Student: Which surface of mosquito odorant-binding protein 7 does this nanobody cover? Here are the starting sequences.

Target: MLHEICIAESGASEELLRTCLGGTVPEDPASKCYIHCLFDKIDVVDEETGRILLDRLLYIIPDDVKQAVDHLTRECSHIVTPDKCETAYETVKCYFNAHDEVIKFCHLLVME

Nanobody: EVQLVESGGGLVQAGGSLRLSCVASGITFDSPVMAWYRQPPGNERDWVATILDRLTFYADSVKGRFTVSRDNAKNTLYLQMNSLEPEDTATYYCWDFKSDIWGQGTLVTVSS

In silico complex, binder last:
Amino acid sequence: MLHEICIAESGASEELLRTCLGGTVPEDPASKCYIHCLFDKIDVVDEETGRILLDRLLYIIPDDVKQAVDHLTRECSHIVTPDKCETAYETVKCYFNAHDEVIKFCHLLVME
Amino acid sequence: EVQLVESGGGLVQAGGSLRLSCVASGITFDSPVMAWYRQPPGNERDWVATILDRLTFYADSVKGRFTVSRDNAKNTLYLQMNSLEPEDTATYYCWDFKSDIWGQGTLVTVSS
């Protein structure tokens, strides 16, 4: 559902998106817009600034994980660029800054 | 506006099963993120399960025993609760992430 919608809206390649299983956040422009689309559809993008509302995402993850990522949530929640797709990419890159963390994020990104 | 109404609670013996329903009504219901919480008597509200589009997440205490699902055609969120324990006794609440609206709750009592 969201995966299919955001592929259609962004034009992202499923093959390129899945390269994140190797531990790197995809950086082609369409993949960045796919990431933005996912956040937008779950209503965690500030419409005025394009900022990703990471603190709202804490409501949908386990409480023990919330405590582990509280520092990163504060550090990465201030990212804003002129391009909303770039803002989403930079926020994810900030938040998932280790190889293993990118792989975990990748499963959310491809909805598997 | 969105309104959430839970049902399906009741008294059940330990080891038994119940299925809770949460019917959403009102204006357009289109949130991909919904959750179940529970409040044991005299305690704080605890997270139980989240559905994000087709992905599901569970608190450790219910993993393997509870299943969250939804039927978008009926605007209904379900919580299938199996292998119930007395510690599962609580008022169960449905929550919509987008609107930040809670249902009224449905009481589940698990007797030993």
């Amino acid at each position: 559902m969201l995966h299919e919608i955001c592929i259609a809206e962004s034009g992202a390649s499923e093959e390129l998106l899945r390269t994140c299983l190797g531990g790197t956040v995809p950086e082609d422009p369409a993949s960045k817009c796919y990431i933005h689309c996912l956040f937008d559809k779950i209503d965690v993008v500030d419409e005025e600034t394009g900022r990703i509302l990471l603190d709202r995402l804490l409501y949908i993850i386990p409480d023990d994980v919330k405590q582990a990522v509280d520092h990163l949530t504060r550090e990465c929640s201030h990212i804003v660029t002129p391009d909303k797709c770039e803002t989403a990419y930079e926020t994810v890159k900030c938040y998932f800054n280790a190889h293993d963390e990118v792989i975990k994020f990748c499963h959310l990104l491809v909805m598997e | 506006e969105v309104q959430l109404v839970e049902s399906g609670g009741g008294l059940v013996q330990a080891g038994g099963s119940l299925r809770l329903s949460c019917v959403a009504s009102g204006i357009t219901f289109d949130s991909p993120v919904m959750a179940w919480y529970r409040q044991p008597p005299g305690n704080e509200r605890d997270w139980v399960a989240t559905i994000l589009d087709r992905l599901t997440f569970y608190a450790d205490s219910v993993k393997g025993r509870f299943t969250v699902s939804r039927d978008n055609a009926k605007n209904t969120l379900y919580l299938q609760m199996n292998s119930l324990e007395p510690e599962d006794t609580a008022t169960y609440y449905c929550w919509d992430f987008k609107s930040d609206i809670w249902g009224q709750g449905t009481l589940v009592t698990v007797s030993s």

Tutor: It covers the target's N-terminus, the stretch around Ile42, the segment from Arg56 to Pro62, and Leu108 and Met111 near the C-terminus, a largely hydrophobic surface with scattered charges. Numbering is sequential along each chain, with no antibody scheme. All structures and outcomes here are computed by prediction, not measured. Each variant is compared with the reference, the best design so far.

Student: What does Arg54Lys do? This CDR2 arginine forms a salt bridge with the target's Glu4 and a hydrogen bond to its Met111 backbone.

Tutor: Predicted affinity is essentially unchanged, and the starting design remains the reference. Lysine makes neither bond and only grazes Met111, suggesting that those bonds are dispensable, at least with another long, positive side chain here.

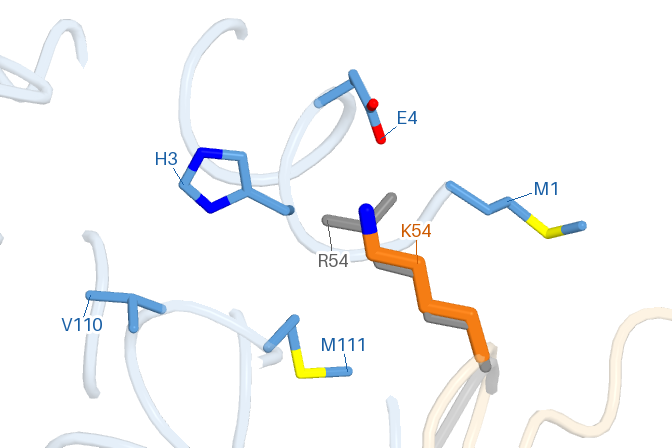
Arg54Lys near the target's Glu4 and Met111, with the old side chain gray, the new one orange and target residues blue. Only one of the repeated predictions is pictured each time, with dashes for its possible hydrogen bonds; the text follows the consensus of the predictions, so the two can differ.

Student: And Asp53Gly? The aspartate lies against the target's Met1 and Leu2 and hydrogen-bonds to the Leu2 backbone.

Tutor: It comes out level in the prediction and is not kept. Glycine merely brushes Leu2 and Glu112, while the binder's Trp47 gains the target's Ile60 and Ile61. Gains elsewhere may offset the lost bond.

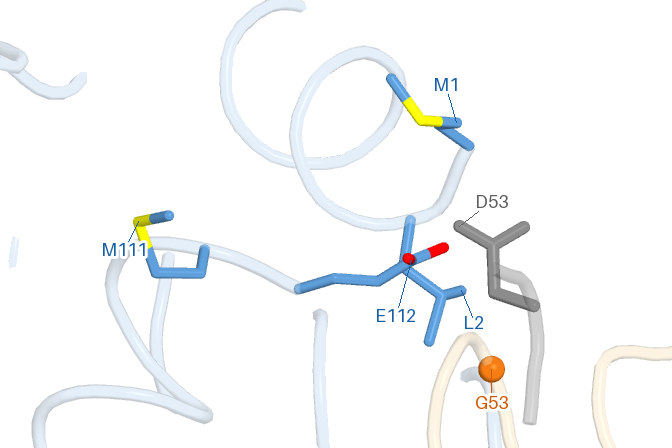
Asp53Gly beside the target's Met1, Leu2, Met111 and Glu112.

Student: How about Phe57Ile, where the CDR2 ring rests on the target's Leu108?

Tutor: That is expected to reduce affinity. Isoleucine loses Leu108 and only skims the target's Ile60 and Pro62. Although the binder's Thr50 gains a hydrogen bond to the Ile60 backbone, a shorter, branched side chain probably covers this surface less well than a ring.

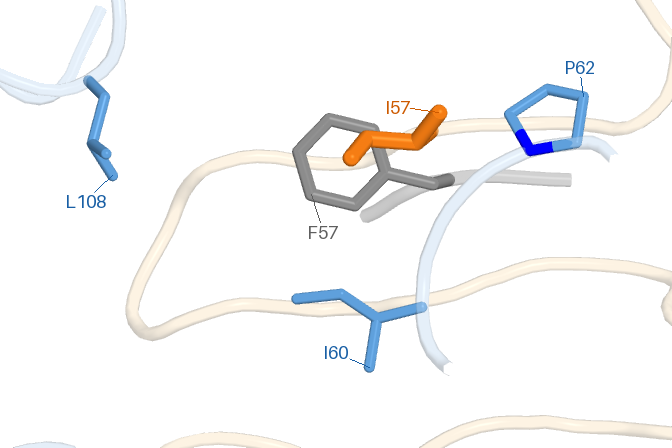
Phe57Ile with the target's Ile60, Pro62 and Leu108.

Student: What if Arg54Trp replaces the arginine that bonds to the target's Glu4 and Met111?

Tutor: Predicted affinity decreases sharply. Tryptophan lies against the target's Leu108 and Met111, but both bonds go, and the binder's Leu55 loses Met111. Lysine also gave up those bonds, so the likelier problems are the missing charge and a bulky ring competing with its neighbor.

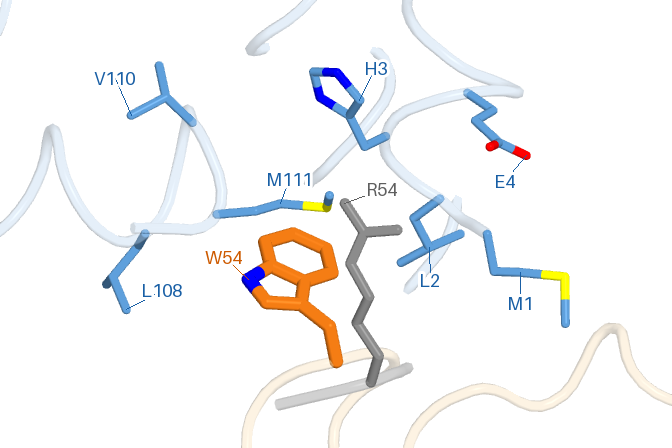
Arg54Trp among the target's Glu4, Leu108 and Met111.

Student: And Arg54Leu, a smaller hydrophobic replacement for that same Glu4 partner?

Tutor: It is a poorer predicted binder, though less so than the tryptophan variant. Leucine makes just a glancing contact with the target's Met1. Together, these variants suggest that a flexible, positive side chain suits this spot near the acidic Glu4 better than a hydrophobic one.

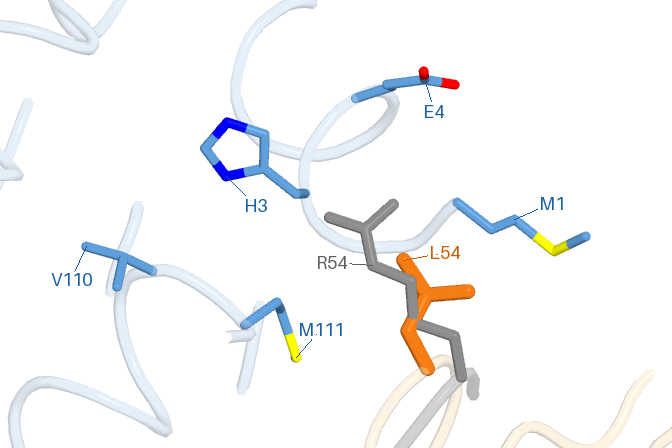
Arg54Leu near the target's Met1, Glu4 and Met111.

Student: Asp53Glu lengthens the acid that touches the target's Met1 and Leu2. What follows?

Tutor: It comes out far behind in the prediction. Yet glutamate keeps both contacts and the backbone hydrogen bond, and the contacts lost elsewhere also vanished harmlessly with Arg54Lys. The contacts don't explain this result. Since glycine is tolerated, extra length may be hard to accommodate.

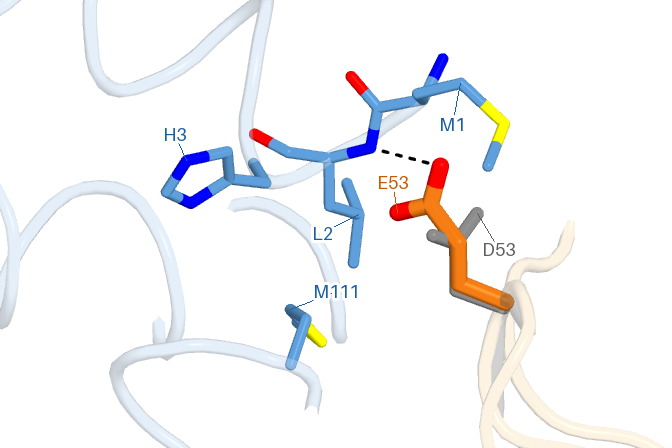
Asp53Glu beside the target's Met1 and Leu2.

Student: What about Pro32Arg/Thr50Tyr/Leu55Lys? Pro32 in CDR1 touches the target's Leu2 and Ile42, Thr50 grazes its Ile60, and Leu55 meets its Leu108 and Met111.

Tutor: The combination is computed to be highly unfavorable. No reliable binding arrangement emerges, so new contacts cannot be described. Placing charges against hydrophobic patches could be costly, as could tyrosine's bulk, but no single edit can be blamed.

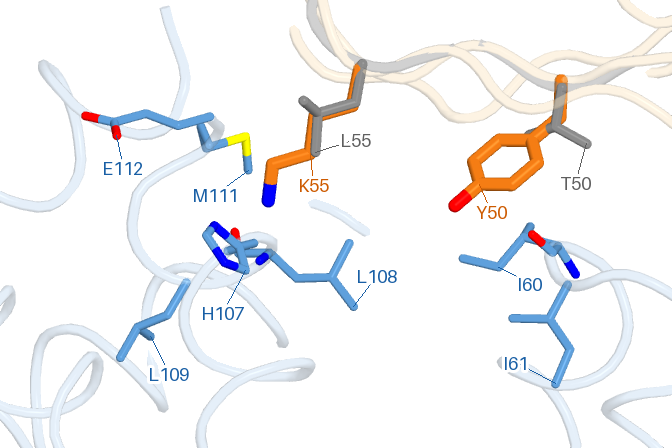
Leu55Lys and Thr50Tyr, overlaid on the reference pose, near the target's Ile60, Leu108 and Met111.

Student: How does Phe97Ile fare? This CDR3 residue contacts the target's Val44, Arg56 and Ile60, and its backbone hydrogen-bonds to Arg56.

Tutor: Predicted affinity decreases. Isoleucine only lightly touches the target's Ile42, Arg56 and Ile60, and the hydrogen bond is gone. Hydrophobicity alone seems insufficient: the ring probably supplies the reach and flat face needed to span these residues.

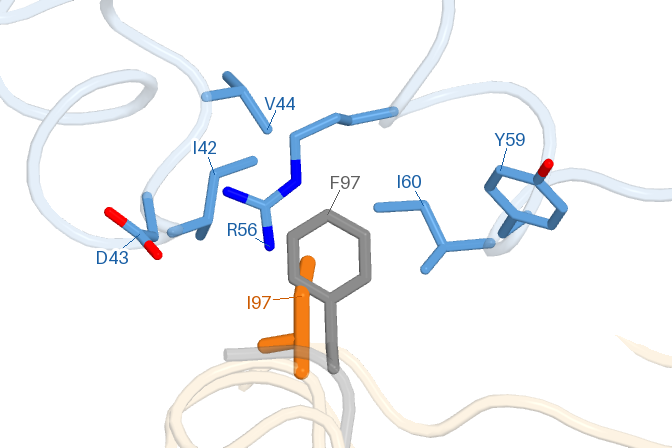
Phe97Ile among the target's Ile42, Val44, Arg56 and Ile60.

Student: And Pro32Trp, at the proline touching the target's Leu2 and Ile42?

Tutor: It is expected to enhance affinity, and this variant becomes the reference. Tryptophan gives up Ile42 but spreads across the target's Met1, Leu2, Ile5 and Lys41. Its broad ring likely buries hydrophobic surface that proline cannot reach, including the carbon chain of the lysine.

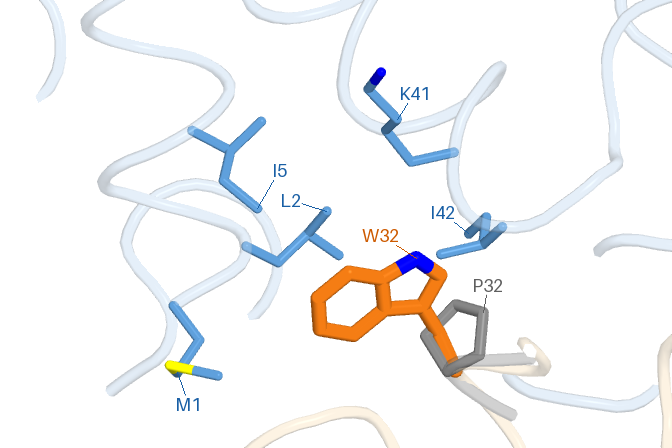
Pro32Trp with the target's Met1, Leu2, Ile5, Lys41 and Ile42.

Student: What happens with Arg54Thr/Phe57His/Phe97Trp? In this reference, Arg54 bonds to the target's Glu4 and Met111, Phe57 rests on its Pro62, and Phe97 meets its Val44, Arg56 and Ile60.

Tutor: The result is a much poorer predicted binder. Threonine just brushes the target's Met1. Histidine contacts Ile61 and Pro62 and hydrogen-bonds to the Ile61 backbone, while tryptophan contacts Arg56, Tyr59 and Ile60 and bonds to the Ile42 backbone. New hydrogen bonds thus guarantee nothing. Losing the charge at binder position 54 may contribute, but the edits aren't separated.

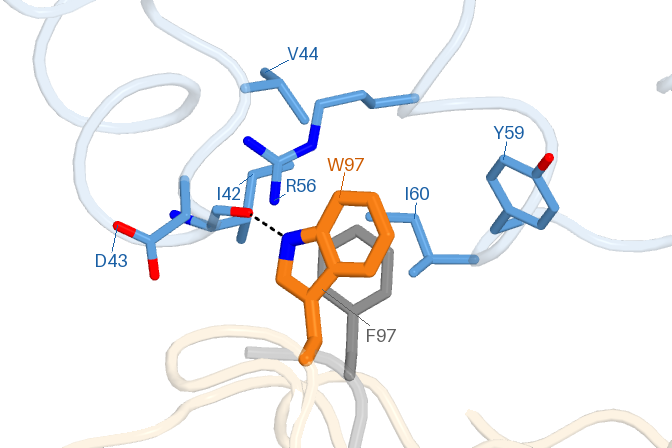
Phe97Trp amid the target's Ile42, Arg56, Tyr59 and Ile60.

Student: And Trp32Tyr/Leu52Tyr/Phe97Ser? Trp32 covers the target's N-terminal patch, Leu52 touches its Met111, and Phe97 spans its Val44, Arg56 and Ile60.

Tutor: Predicted affinity falls steeply, and the binder's placement becomes too uncertain to read contacts from. Serine would remove much of the hydrophobic cover at binder position 97, but either tyrosine could also be responsible.

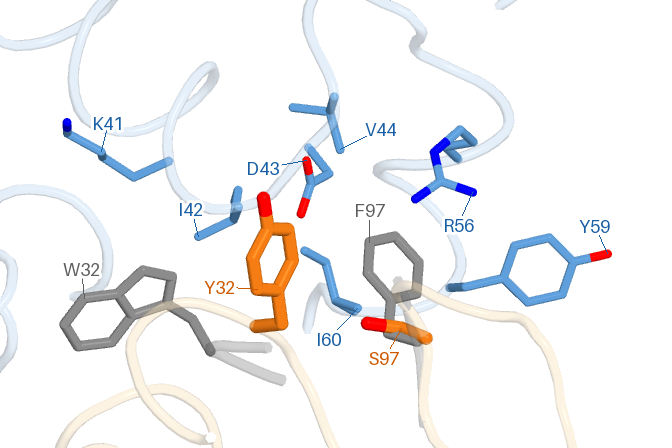
Phe97Ser and Trp32Tyr, overlaid on the reference pose, near the target's Lys41, Ile42, Arg56 and Ile60.

Student: Consider Val33Phe/Leu52Ala/Phe97Arg. Val33 touches the target's Ile42 and Ile60, Leu52 its Met111, and Phe97 the patch around its Arg56.

Tutor: This finishes far behind in the prediction, without a dependable docked structure. The new arginine might repel the target's Arg56, phenylalanine might crowd Ile42, and alanine offers less surface. Any of these could matter.

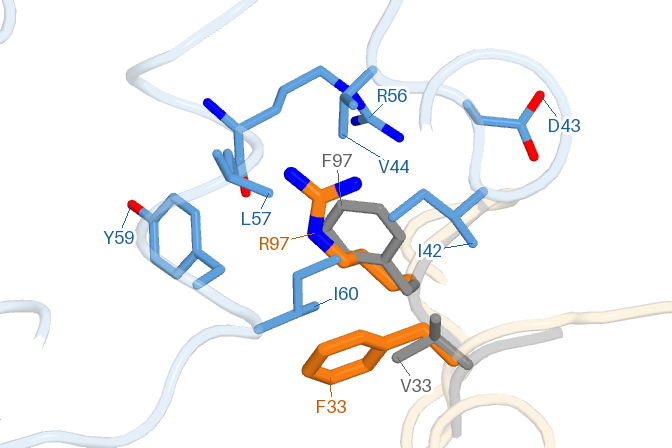
Phe97Arg and Val33Phe, overlaid on the reference pose, near the target's Ile42, Arg56 and Ile60.

Student: What of Trp32Asp/Leu55Arg/Lys98Arg? Trp32 covers the target's Met1, Leu2, Ile5 and Lys41, Leu55 reaches its Leu108, Met111 and Glu112, and Lys98 touches its Asp43.

Tutor: That is expected to reduce affinity greatly, and the prediction settles on no trustworthy complex. Charged groups replace hydrophobic ones at two largely nonpolar patches, a plausible cause, though the individual effects are unknown.

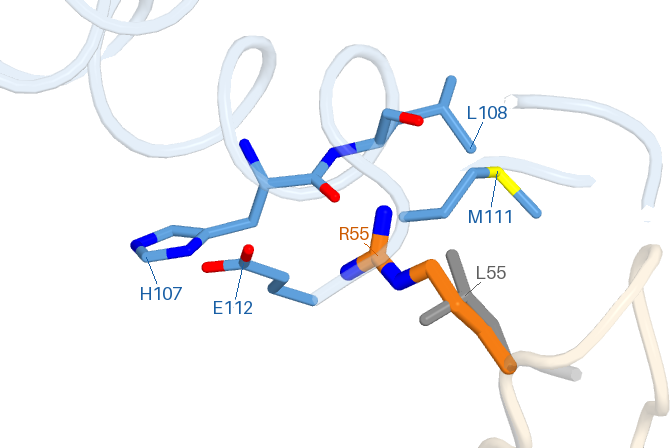
Leu55Arg, overlaid on the reference pose, beside the target's Leu108, Met111 and Glu112.

Student: And Leu55Pro alone, at that leucine against the target's Leu108, Met111 and Glu112?

Tutor: It is probably a poorer predicted binder, though the call is uncertain. Proline keeps only Met111, while the binder's Phe57 picks up Leu108. Its short reach and restricted backbone may suit this patch less well.

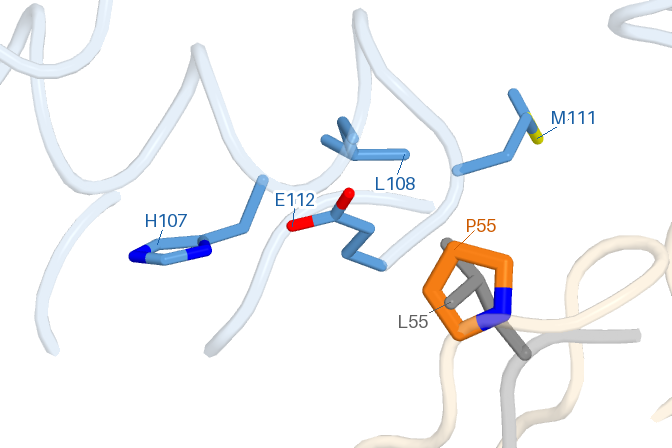
Leu55Pro near the target's Leu108, Met111 and Glu112.

Student: Val33Trp enlarges the CDR1 residue touching the target's Ile42 and Ile60. How does it do?

Tutor: It is computed to be unfavorable. Tryptophan keeps both contacts, adds the target's Leu57 and hydrogen-bonds to the Ile42 backbone. However, the binder's Leu52, Arg54 and Leu55 lose their contacts with the target's Met111. The bulk may shift the binder, trading one part of the interface for another.

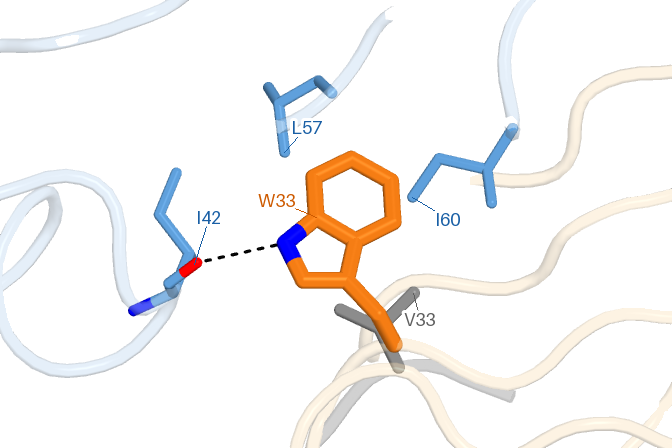
Val33Trp with the target's Ile42, Leu57 and Ile60.

Student: What does Phe57Ile do in the Trp32 background, where the ring rests on the target's Pro62?

Tutor: Predicted affinity decreases here too. Isoleucine retains Pro62, and the binder's Arg54 loses its hydrogen bond to the target's Met111. These contacts give no clear explanation, but the same outcome in two backgrounds suggests the ring's shape fits better.

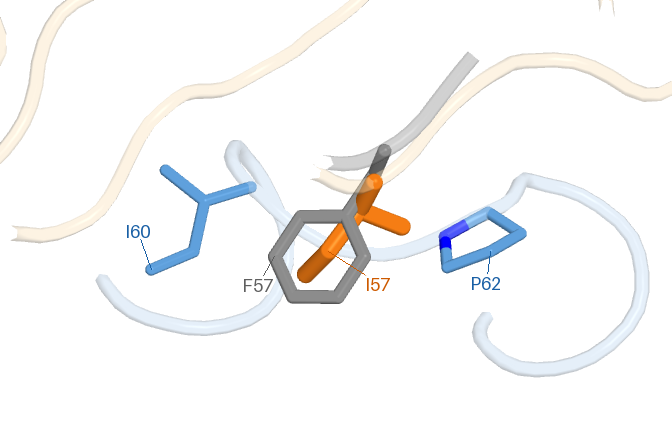
Phe57Ile beside the target's Ile60 and Pro62.

Student: How about Leu52Ile/Thr56Pro/Tyr58Val in CDR2? Leu52 touches the target's Met111, and the other two have no consistent target contact.

Tutor: It comes out ahead in the prediction, and all three edits join the reference. Ile52 meets the target's Ile42 and Leu108, while Pro56 and Val58 still make no lasting contact. The binder's Thr50 now lies against the target's Ile60 and hydrogen-bonds to its backbone, although Arg54 loses both its bonds and Phe57 leaves Pro62. The loop may be settling into a better fit, but no one edit can take the credit.

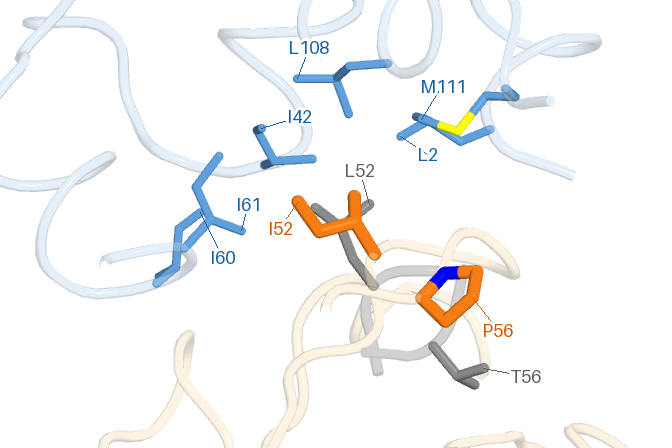
Leu52Ile and Thr56Pro with the target's Ile42, Ile60, Leu108 and Met111.

Student: And Ser31Leu, at a CDR1 serine with no regular target contact?

Tutor: Predicted affinity increases, so this becomes the reference. Leucine makes no steady contact either. The binder's Tyr37 gains the target's Ile60, and Trp47 gains Ile60 and Ile61, while Val33 loses Ile60 and Ile52 loses Leu108. An indirect effect on loop shape is possible, but the contacts leave the cause open.

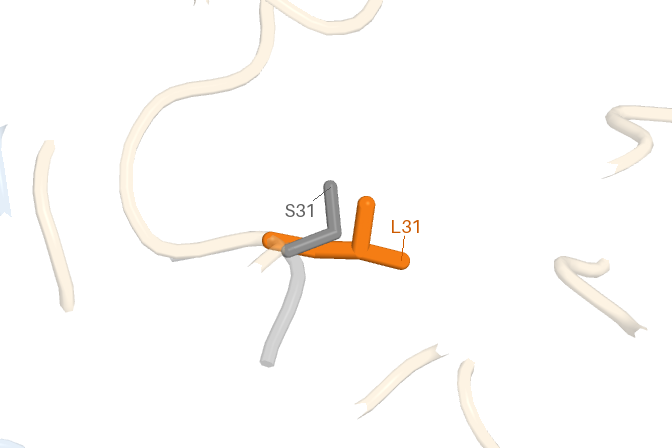
Ser31Leu, with no target residue close enough to be drawn.

Student: Which design is best overall?

Tutor: The one carrying Ser31Leu/Pro32Trp/Leu52Ile/Thr56Pro/Tyr58Val. It is a far better predicted binder than the start, with a confidently modelled interface.

Final sequence: EVQLVESGGGLVQAGGSLRLSCVASGITFDLWVMAWYRQPPGNERDWVATIIDRLPFVADSVKGRFTVSRDNAKNTLYLQMNSLEPEDTATYYCWDFKSDIWGQGTLVTVSS

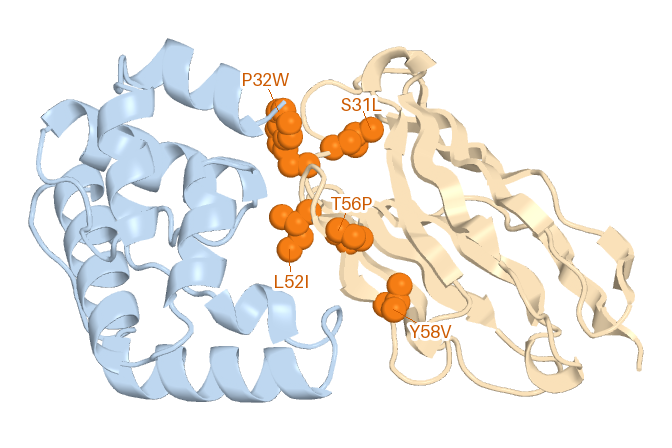
The final complex, with the target pale blue, the binder pale orange and side chains that differ from the start as orange spheres.

Student: So what does this target want from a binder?

Tutor: The predictions favor well-fitted hydrophobic cover. The target's Ile60 is the hub, contacted by the binder's Tyr37, Trp47, Thr50, Trp95 and Phe97, with Thr50 also bonding to its backbone. They favor a large aromatic at binder position 32 for the target's Met1, Leu2, Ile5 and Lys41, and phenylalanine over isoleucine at both 57, near the target's Pro62, and 97, near its Arg56. Compact hydrophobic residues at binder positions 33 and 52 meet the target's Ile42, and leucine at 55 meets its Leu108. Position 53 does best staying short, and 54 long and positive, even without a salt bridge. Residues off the interface, such as 31, can matter too.

The predictions disfavor tryptophan at 33, hydrophobic replacements at 54 and glutamate at 53. More tentatively, since the evidence comes from combined edits, they argue against placing charges on the target's hydrophobic patches.